The binder covers a surface of YceD, the large ribosomal RNA subunit accumulation protein from Acidithiobacillus, where leucines and a methionine lie between acidic side chains and a cysteine-bearing loop. It is a 73-residue minibinder that meets this surface with two helices and their connecting loop. All structures and binding outcomes described here come from computation, with no experimental measurement behind them.

Target sequence: MFSAKASNLPLARVSVQGDRLSGAVDLSVWMRLSEALVSVRAVNVSIDLIRRGQVVTADGGIEVIGEIPCARCLGAMPLQLTVPVHTGLAELESAVAALDPELEAVLAERGAVALQNWLEDEVLLALPMIPRCAEWVSGVCAVSGLEPLQCVG

Starting binder, the first lead: DLKLFKEIVEYNLDNIGRFKKILDYVAAKAESKKGYMSEAFKKRLEEFEKEFDKRVDDFEKELVKNLKKLEEQ

A model of the two together, with the target as the first chain:
């Protein structure tokens, strides 16, 4: 059992029976995500770790709860994003490719994966680049209450 | 109206800038691993770059559209 608040994930300590990486992250250190959103209320990790030879496969997801500005109206709108994670953790990228060429590799340094670097990158790559209000009703944004010049029409 | 328009432009430029920084960071990370980057990661980077190009294009089109509306008023 590994905590999402840890700095590193030592691969040698992943049980041969399997393990989990779970919990809320320490939002105080996820600065790149905090800069991208209006607010971050929670980032919850739920990832199964399975040893497959020289590779630890990580399968699961990251839930991001917060607020993001609408690109058209600047109104803060709720964000609830589920980021899928399917990664091969290893000392060597070739070991991951040999296991599954469709699997992204994350390399360990001195036997451990830097947890924040890995997981914050996953979230940042999944953020909507054109965040728009999810609903628009009667010429105004249902979320922000702003008019079409300020929201997606 | 002009004040809000400027704020929307500033937000979109800042947002584009943040995604450009993410793209540059990921591209530099990929380059440091020269010659050994999984096909899945290459594809994901290509898709991210395509989405970034769409983001910039969307902003440019909306900017032109909104400027025309302001001129017509």
């Amino acid at each position: 059992m590994f905590s999402a608040k840890a700095s590193n994930l030592p691969l040698a300590r992943v049980s041969v029976q399997g393990d989990r990486l779970s919990g809320a992250v320490d939002l105080s250190v996820w600065m790149r995500l905090s800069e991208a959103l209006v607010s971050v209320r929670a980032v919850n990790v739920s990832i199964d770790l399975i040893r497959r030879g020289q590779v630890v496969t990580a399968d699961g997801g990251i839930e991001v709860i917060g607020e993001i500005p609408c690109a058209r109206c600047l109104g803060a709108m709720p964000l609830q994003l589920t980021v899928p994670v399917h990664t091969g953790l290893a000392e060597l990228e070739s070991a991951v490719a040999a296991l599954d060429p469709e699997l992204e590799a994350v390399l360990a340094e001195r036997g451990a994966v830097a947890l924040q670097n890995w997981l914050e990158d996953e979230v940042l790559l999944a953020l909507p680049m054109i965040p728009r209000c999810a609903e628009w009703v009667s010429g105004v944004c249902a979320v922000s209450g702003l008019e079409p010049l300020q929201c997606v029409g | 109206d002009l004040k809000l328009f400027k704020e929307i432009v500033e937000y979109n430029l800042d947002n584009i800038g943040r995604f450009k920084k993410i793209l540059d960071y990921v591209a530099a990370k990929a380059e440091s691993k020269k010659g050994y980057m999984s096909e899945a990661f290459k594809k994901r980077l290509e898709e991210f770059e395509k989405e970034f190009d769409k983001r910039v294009d969307d902003f440019e089109k909306e900017l032109v559209k909104n400027l025309k509306k302001l001129e017509e008023q």

F19Y/D58E comes out behind the starting design in the prediction. In the binder's first helix, F19 rests against target L127 and M129, while D58 in the second helix touches target I130 and pairs with R132. The swaps add a hydroxyl at a greasy contact and lengthen the acid. Either could be at fault, and the mutant has no reliable pose to tell them apart.

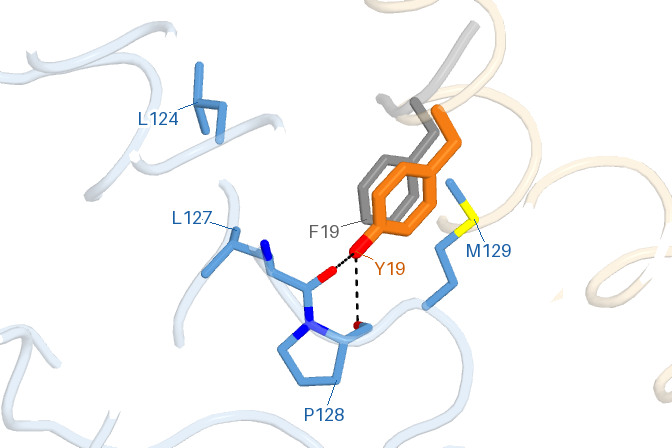
F19Y beside target L124, L127, P128 and M129, with the old side chain in gray, the new one in orange and target residues in blue. Each close-up shows one of several predicted models, with close polar atoms joined by dashes; the text goes by what most predictions agree on, which may be fewer bonds.

With A40I/R55G, predicted binding is weaker. Both sites are in the second helix, where A40 grazes target E102, L103 and E104, and R55 lies against M129 and I130 and hydrogen-bonds to the M129 backbone. Glycine cannot supply those contacts and tends to loosen a helix, while isoleucine may crowd its neighbors. The mutant's placement is uncertain, so both explanations are tentative.

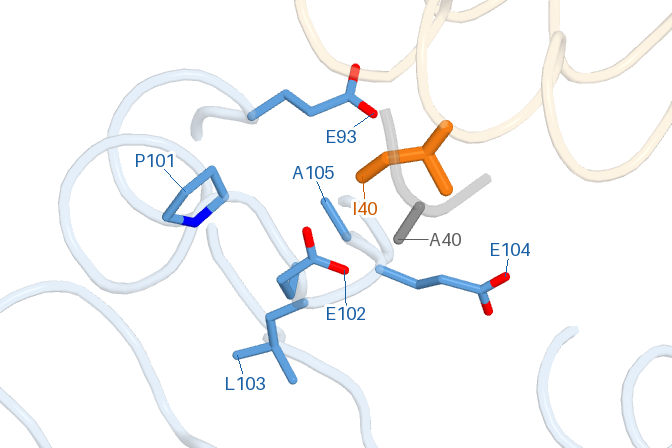
A40I near target E102, L103 and E104, with the mutant overlaid on the earlier pose.

F19L is disfavored by the calculation and yields no dependable pose. Leucine keeps the position nonpolar, so the loss suggests that the broad, flat ring of F19 fits target L127 and M129 better than a smaller, branched chain.

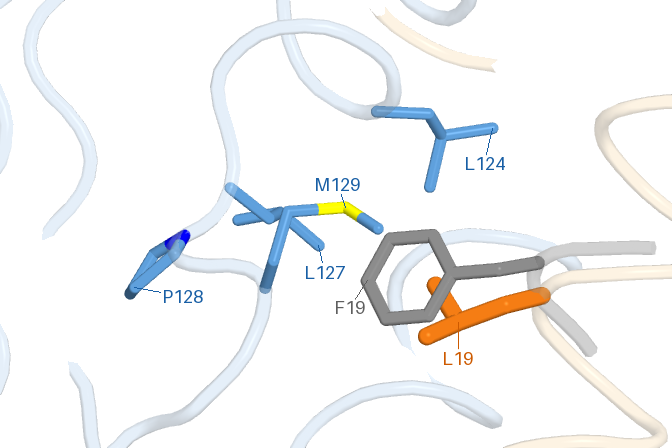
F19L beside target L124, L127, P128 and M129.

F19M/E51R/E62D is predicted to weaken binding, and the model cannot place it with confidence. It removes the F19 ring, reverses the charge of a second-helix residue lying on target M129, and shortens the acid that pairs with target R72. Their separate costs are unknown.

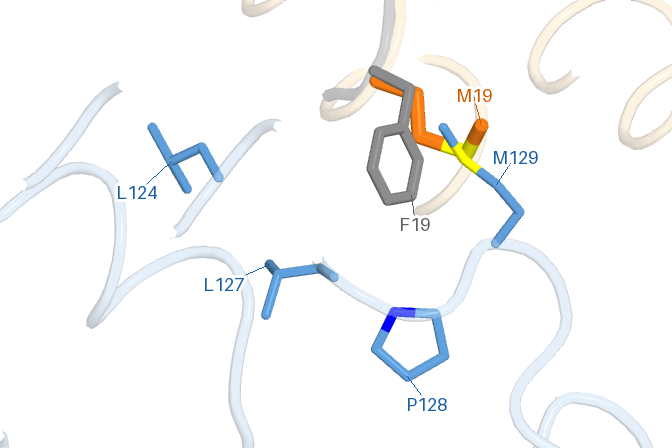
F19M beside target L124, L127, P128 and M129.

I22T/F48Y is predicted to be tolerated, finishing about level with the current lead, and is not kept. In the first helix, T22 retains the contact of I22 with target L124 and adds L125. In the second, Y48 covers L125 and M129 as F48 does. Elsewhere, binder N15 takes over from R55 in hydrogen-bonding to the M129 backbone and K33 pairs with target E109, while R44 and D58 lose some packing. These gains and losses may offset each other.

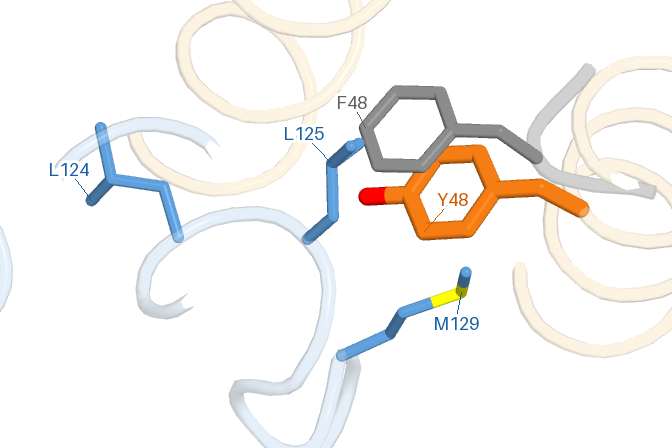
F48Y next to target L124, L125 and M129.

R18P/F19N/E51S falls far behind in the prediction, with no trustworthy pose. R18 lies on target A36, and a proline there probably distorts the first helix. Asparagine and serine also leave smaller, polar side chains where F19 and E51 meet target M129.

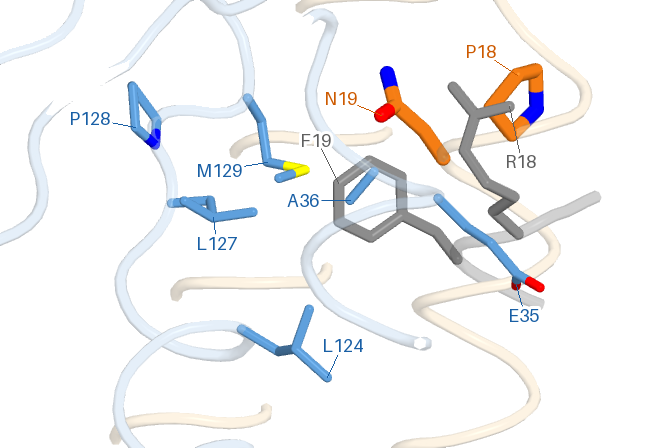
R18P and F19N near target E35, A36, L127 and M129.

K21D/Y25Q comes out ahead in the prediction and becomes the current lead. Both swaps are in the first helix. Y25 only brushes target R32 and D121, whereas Q25 hydrogen-bonds to R32, a natural partner for an amide oxygen. Position 21 has no lasting target contact before or after, and binder Y11 loses touch with A71. The new bond is a plausible source of the gain, though neither swap is tested alone.

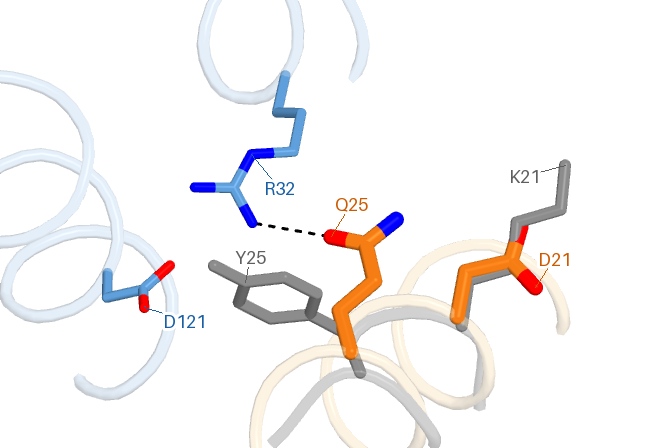
K21D and Y25Q with target R32 and D121.

For Y36R/R44M/K65E, predicted binding is much weaker and the pose is unresolved. Y36 in the binder's loop lies on target E93 and A97, and R44 in the second helix forms salt bridges with E104 and E122. Methionine cannot balance those acids, which may account for part of the drop, as may losing the Y36 ring. K65 has no stable contact to lose.

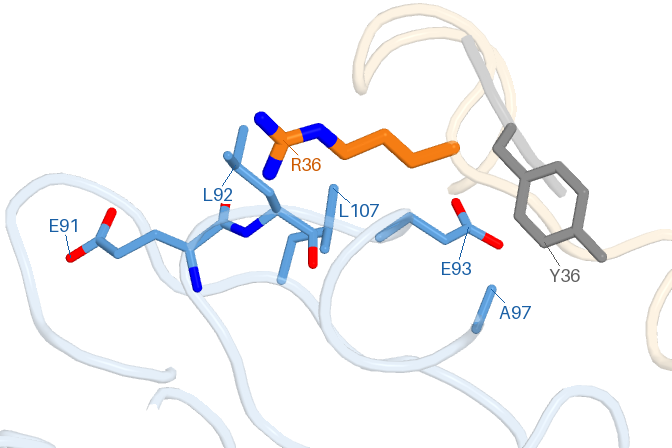
Y36R near target E93, A97 and L107, with the mutant superposed on the earlier pose.

K29H is predicted to be highly damaging. K29 in the first helix forms a salt bridge with target D121, despite the like charge of R32 nearby. The shorter, mostly neutral histidine hardly reaches D121, and binder R44 and D58 lose their packing on L125 and I130. In this pose, the salt bridge appears to be lost without a replacement.

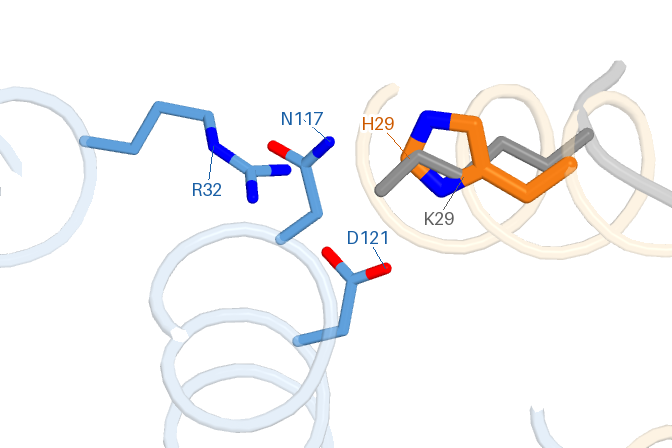
K29H with target R32, N117 and D121.

L4R/K29H/K33R is favored by the calculation and takes over as the current lead. Near the start of the first helix, L4 only skims target C73, while R4 hydrogen-bonds to its backbone. The binder shifts, and H29 now rests on N117 and hydrogen-bonds to D121. In the loop, R33 gives up the contact of K33 with L107 and lightly touches A108 and E109. Binder N15 gains a bond to the M129 backbone, while F19 leaves L127 and R44 leaves L125. Since K29H alone is predicted to be costly, one or both arginines probably support a pose that suits histidine.

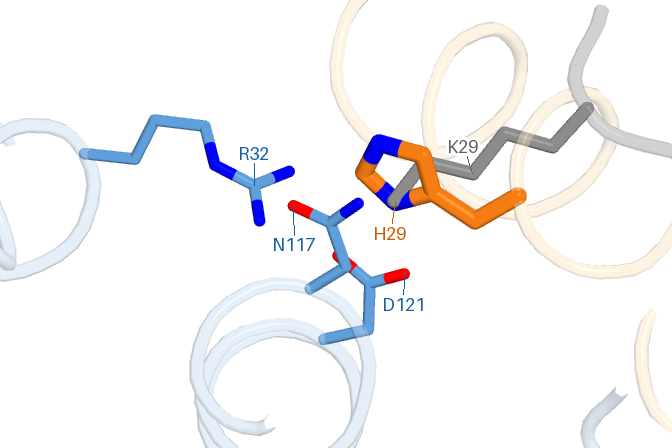
K29H, as part of the triple mutant, with target R32, N117 and D121.

R33A leaves predicted binding far weaker than that of the current lead. Both side chains touch the target only lightly around E109, so the contacts do not explain the size of the loss. Attraction between the binder's arginine and that glutamate is one possibility.

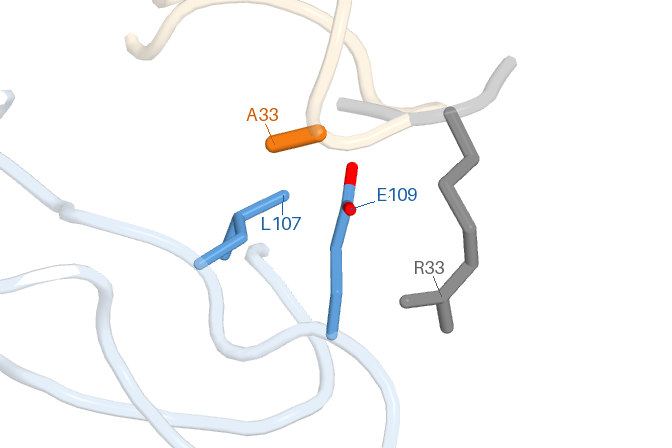
R33A near target L107 and E109, with the previous binder laid onto the new pose.

F41Y is predicted to strengthen binding and is carried into the current lead. This second-helix ring lies against target E104 before and after, and binder S38 loses its contact with E93. A hydroxyl may suit the acidic surroundings, but no new hydrogen bond appears to account for the gain.

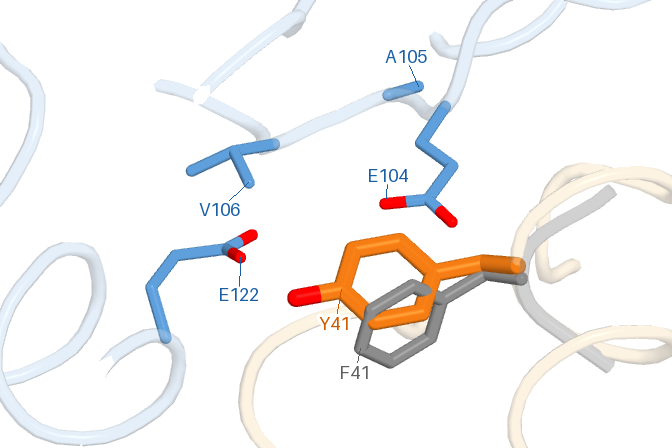
F41Y beside target E104, A105, V106 and E122.

K34G makes essentially no difference to the prediction and is not adopted. This loop position has no persistent target contact with either residue. The salt bridge that R33 makes with target E109 in the current lead is lost, perhaps offset by binder S38 settling on E93 and R44 on E104.

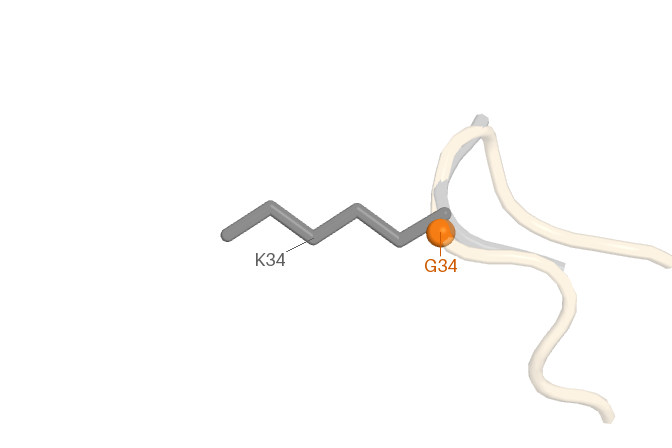
K34G, with no target residue near enough to be drawn.

F59Y is strongly disfavored by the calculation. F59 in the second helix spans target A71 and I130, whereas Y59 keeps only I130. The changes at R33, S38 and R44 match those in K34G, which points to position 59 itself as the cause. The hydroxyl probably fits poorly in this nonpolar spot.

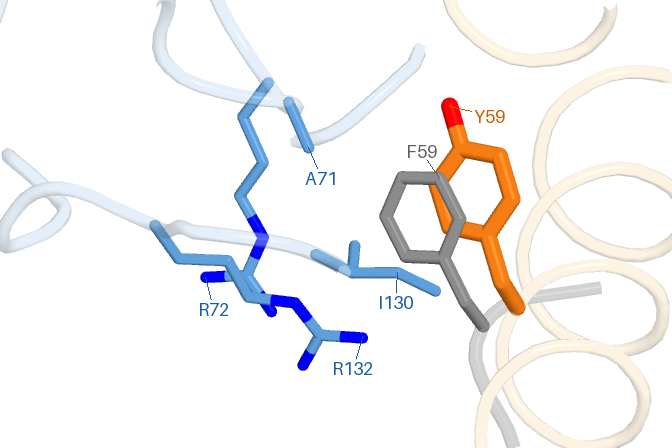
F59Y among target A71, R72, I130 and R132.

R4S/A30E/S32L comes out well behind in the prediction, with no credible pose. Serine is probably too short to keep the bond from R4 to the target C73 backbone. A30, in the first helix, and S32, in the loop, both sit close to target L107, where larger side chains may not fit. No single swap can be blamed.

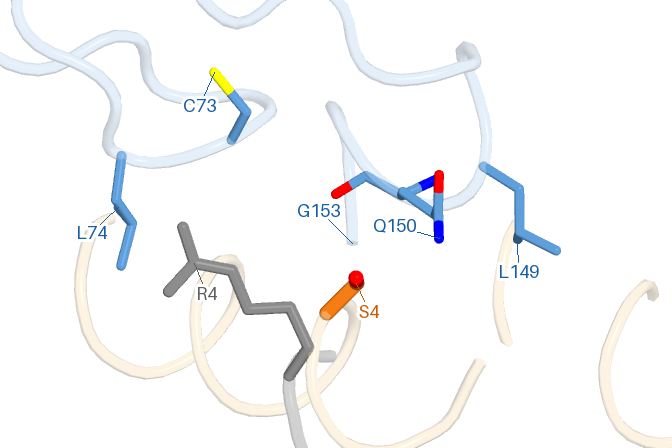
R4S near target C73, L74 and L149, with the mutant overlaid on the earlier pose.

F19S/Y41R/F48Y is predicted to weaken binding. R41 gains salt bridges with target E104 and E122, and Y48 stays on L125 and M129, but S19 scarcely touches M129. Binder F59 also comes away from A71 and I130, and R33 trades E109 for L107 and the A108 backbone. The added charge pairs apparently do not make up for the lost nonpolar packing.

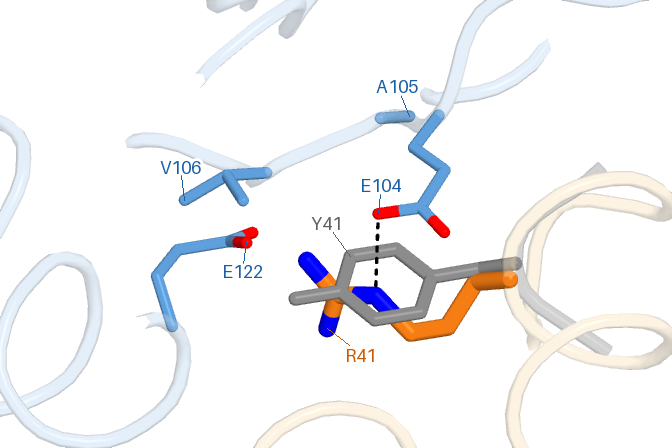
Y41R beside target E104, A105, V106 and E122.

The best design overall is L4R/K21D/Y25Q/K29H/K33R/F41Y, which is far ahead of the start in the prediction and has a confidently modelled interface.

Final sequence: DLKRFKEIVEYNLDNIGRFKDILDQVAAHAESRKGYMSEAYKKRLEEFEKEFDKRVDDFEKELVKNLKKLEEQ

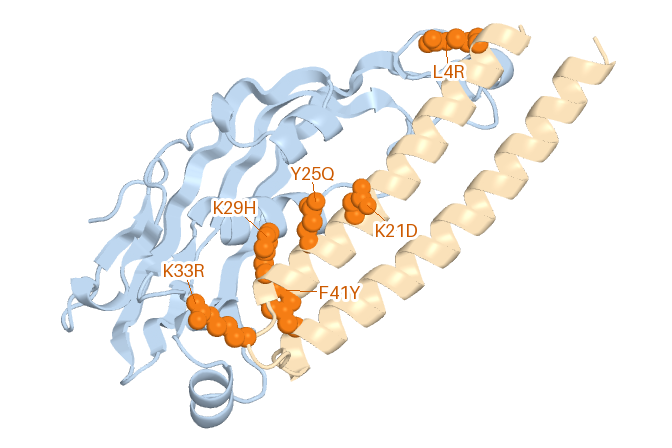
The final complex, with the target in pale blue, the binder in pale orange and side chains that differ from the start as orange spheres.

On this target, the predictions favor nonpolar cover over the central patch: binder F19, F48 and F52 on target M129, I22, V26 and L45 on L124 and L125, and F59 across A71 and I130. Phenylalanine is preferred at 19 and 59, as every mutant that changes either falls behind. Position 48 appears to accept tyrosine, at least alongside I22T.

Around that patch, the predictions favor polar partners: binder R4 for the target C73 backbone, Q25 for R32, R33 for E109, R44 for E104 and E122, and E62 for R72 and R132, with tyrosine at 41 against E104. Several of these are supported only by combined swaps or modelled contacts. Target D121 takes either lysine or histidine at binder position 29, but histidine is favored only together with L4R/K33R. The calculations argue against alanine at 33 and, less directly, against putting proline or glycine in the contacting helices or giving up nonpolar packing for extra salt bridges.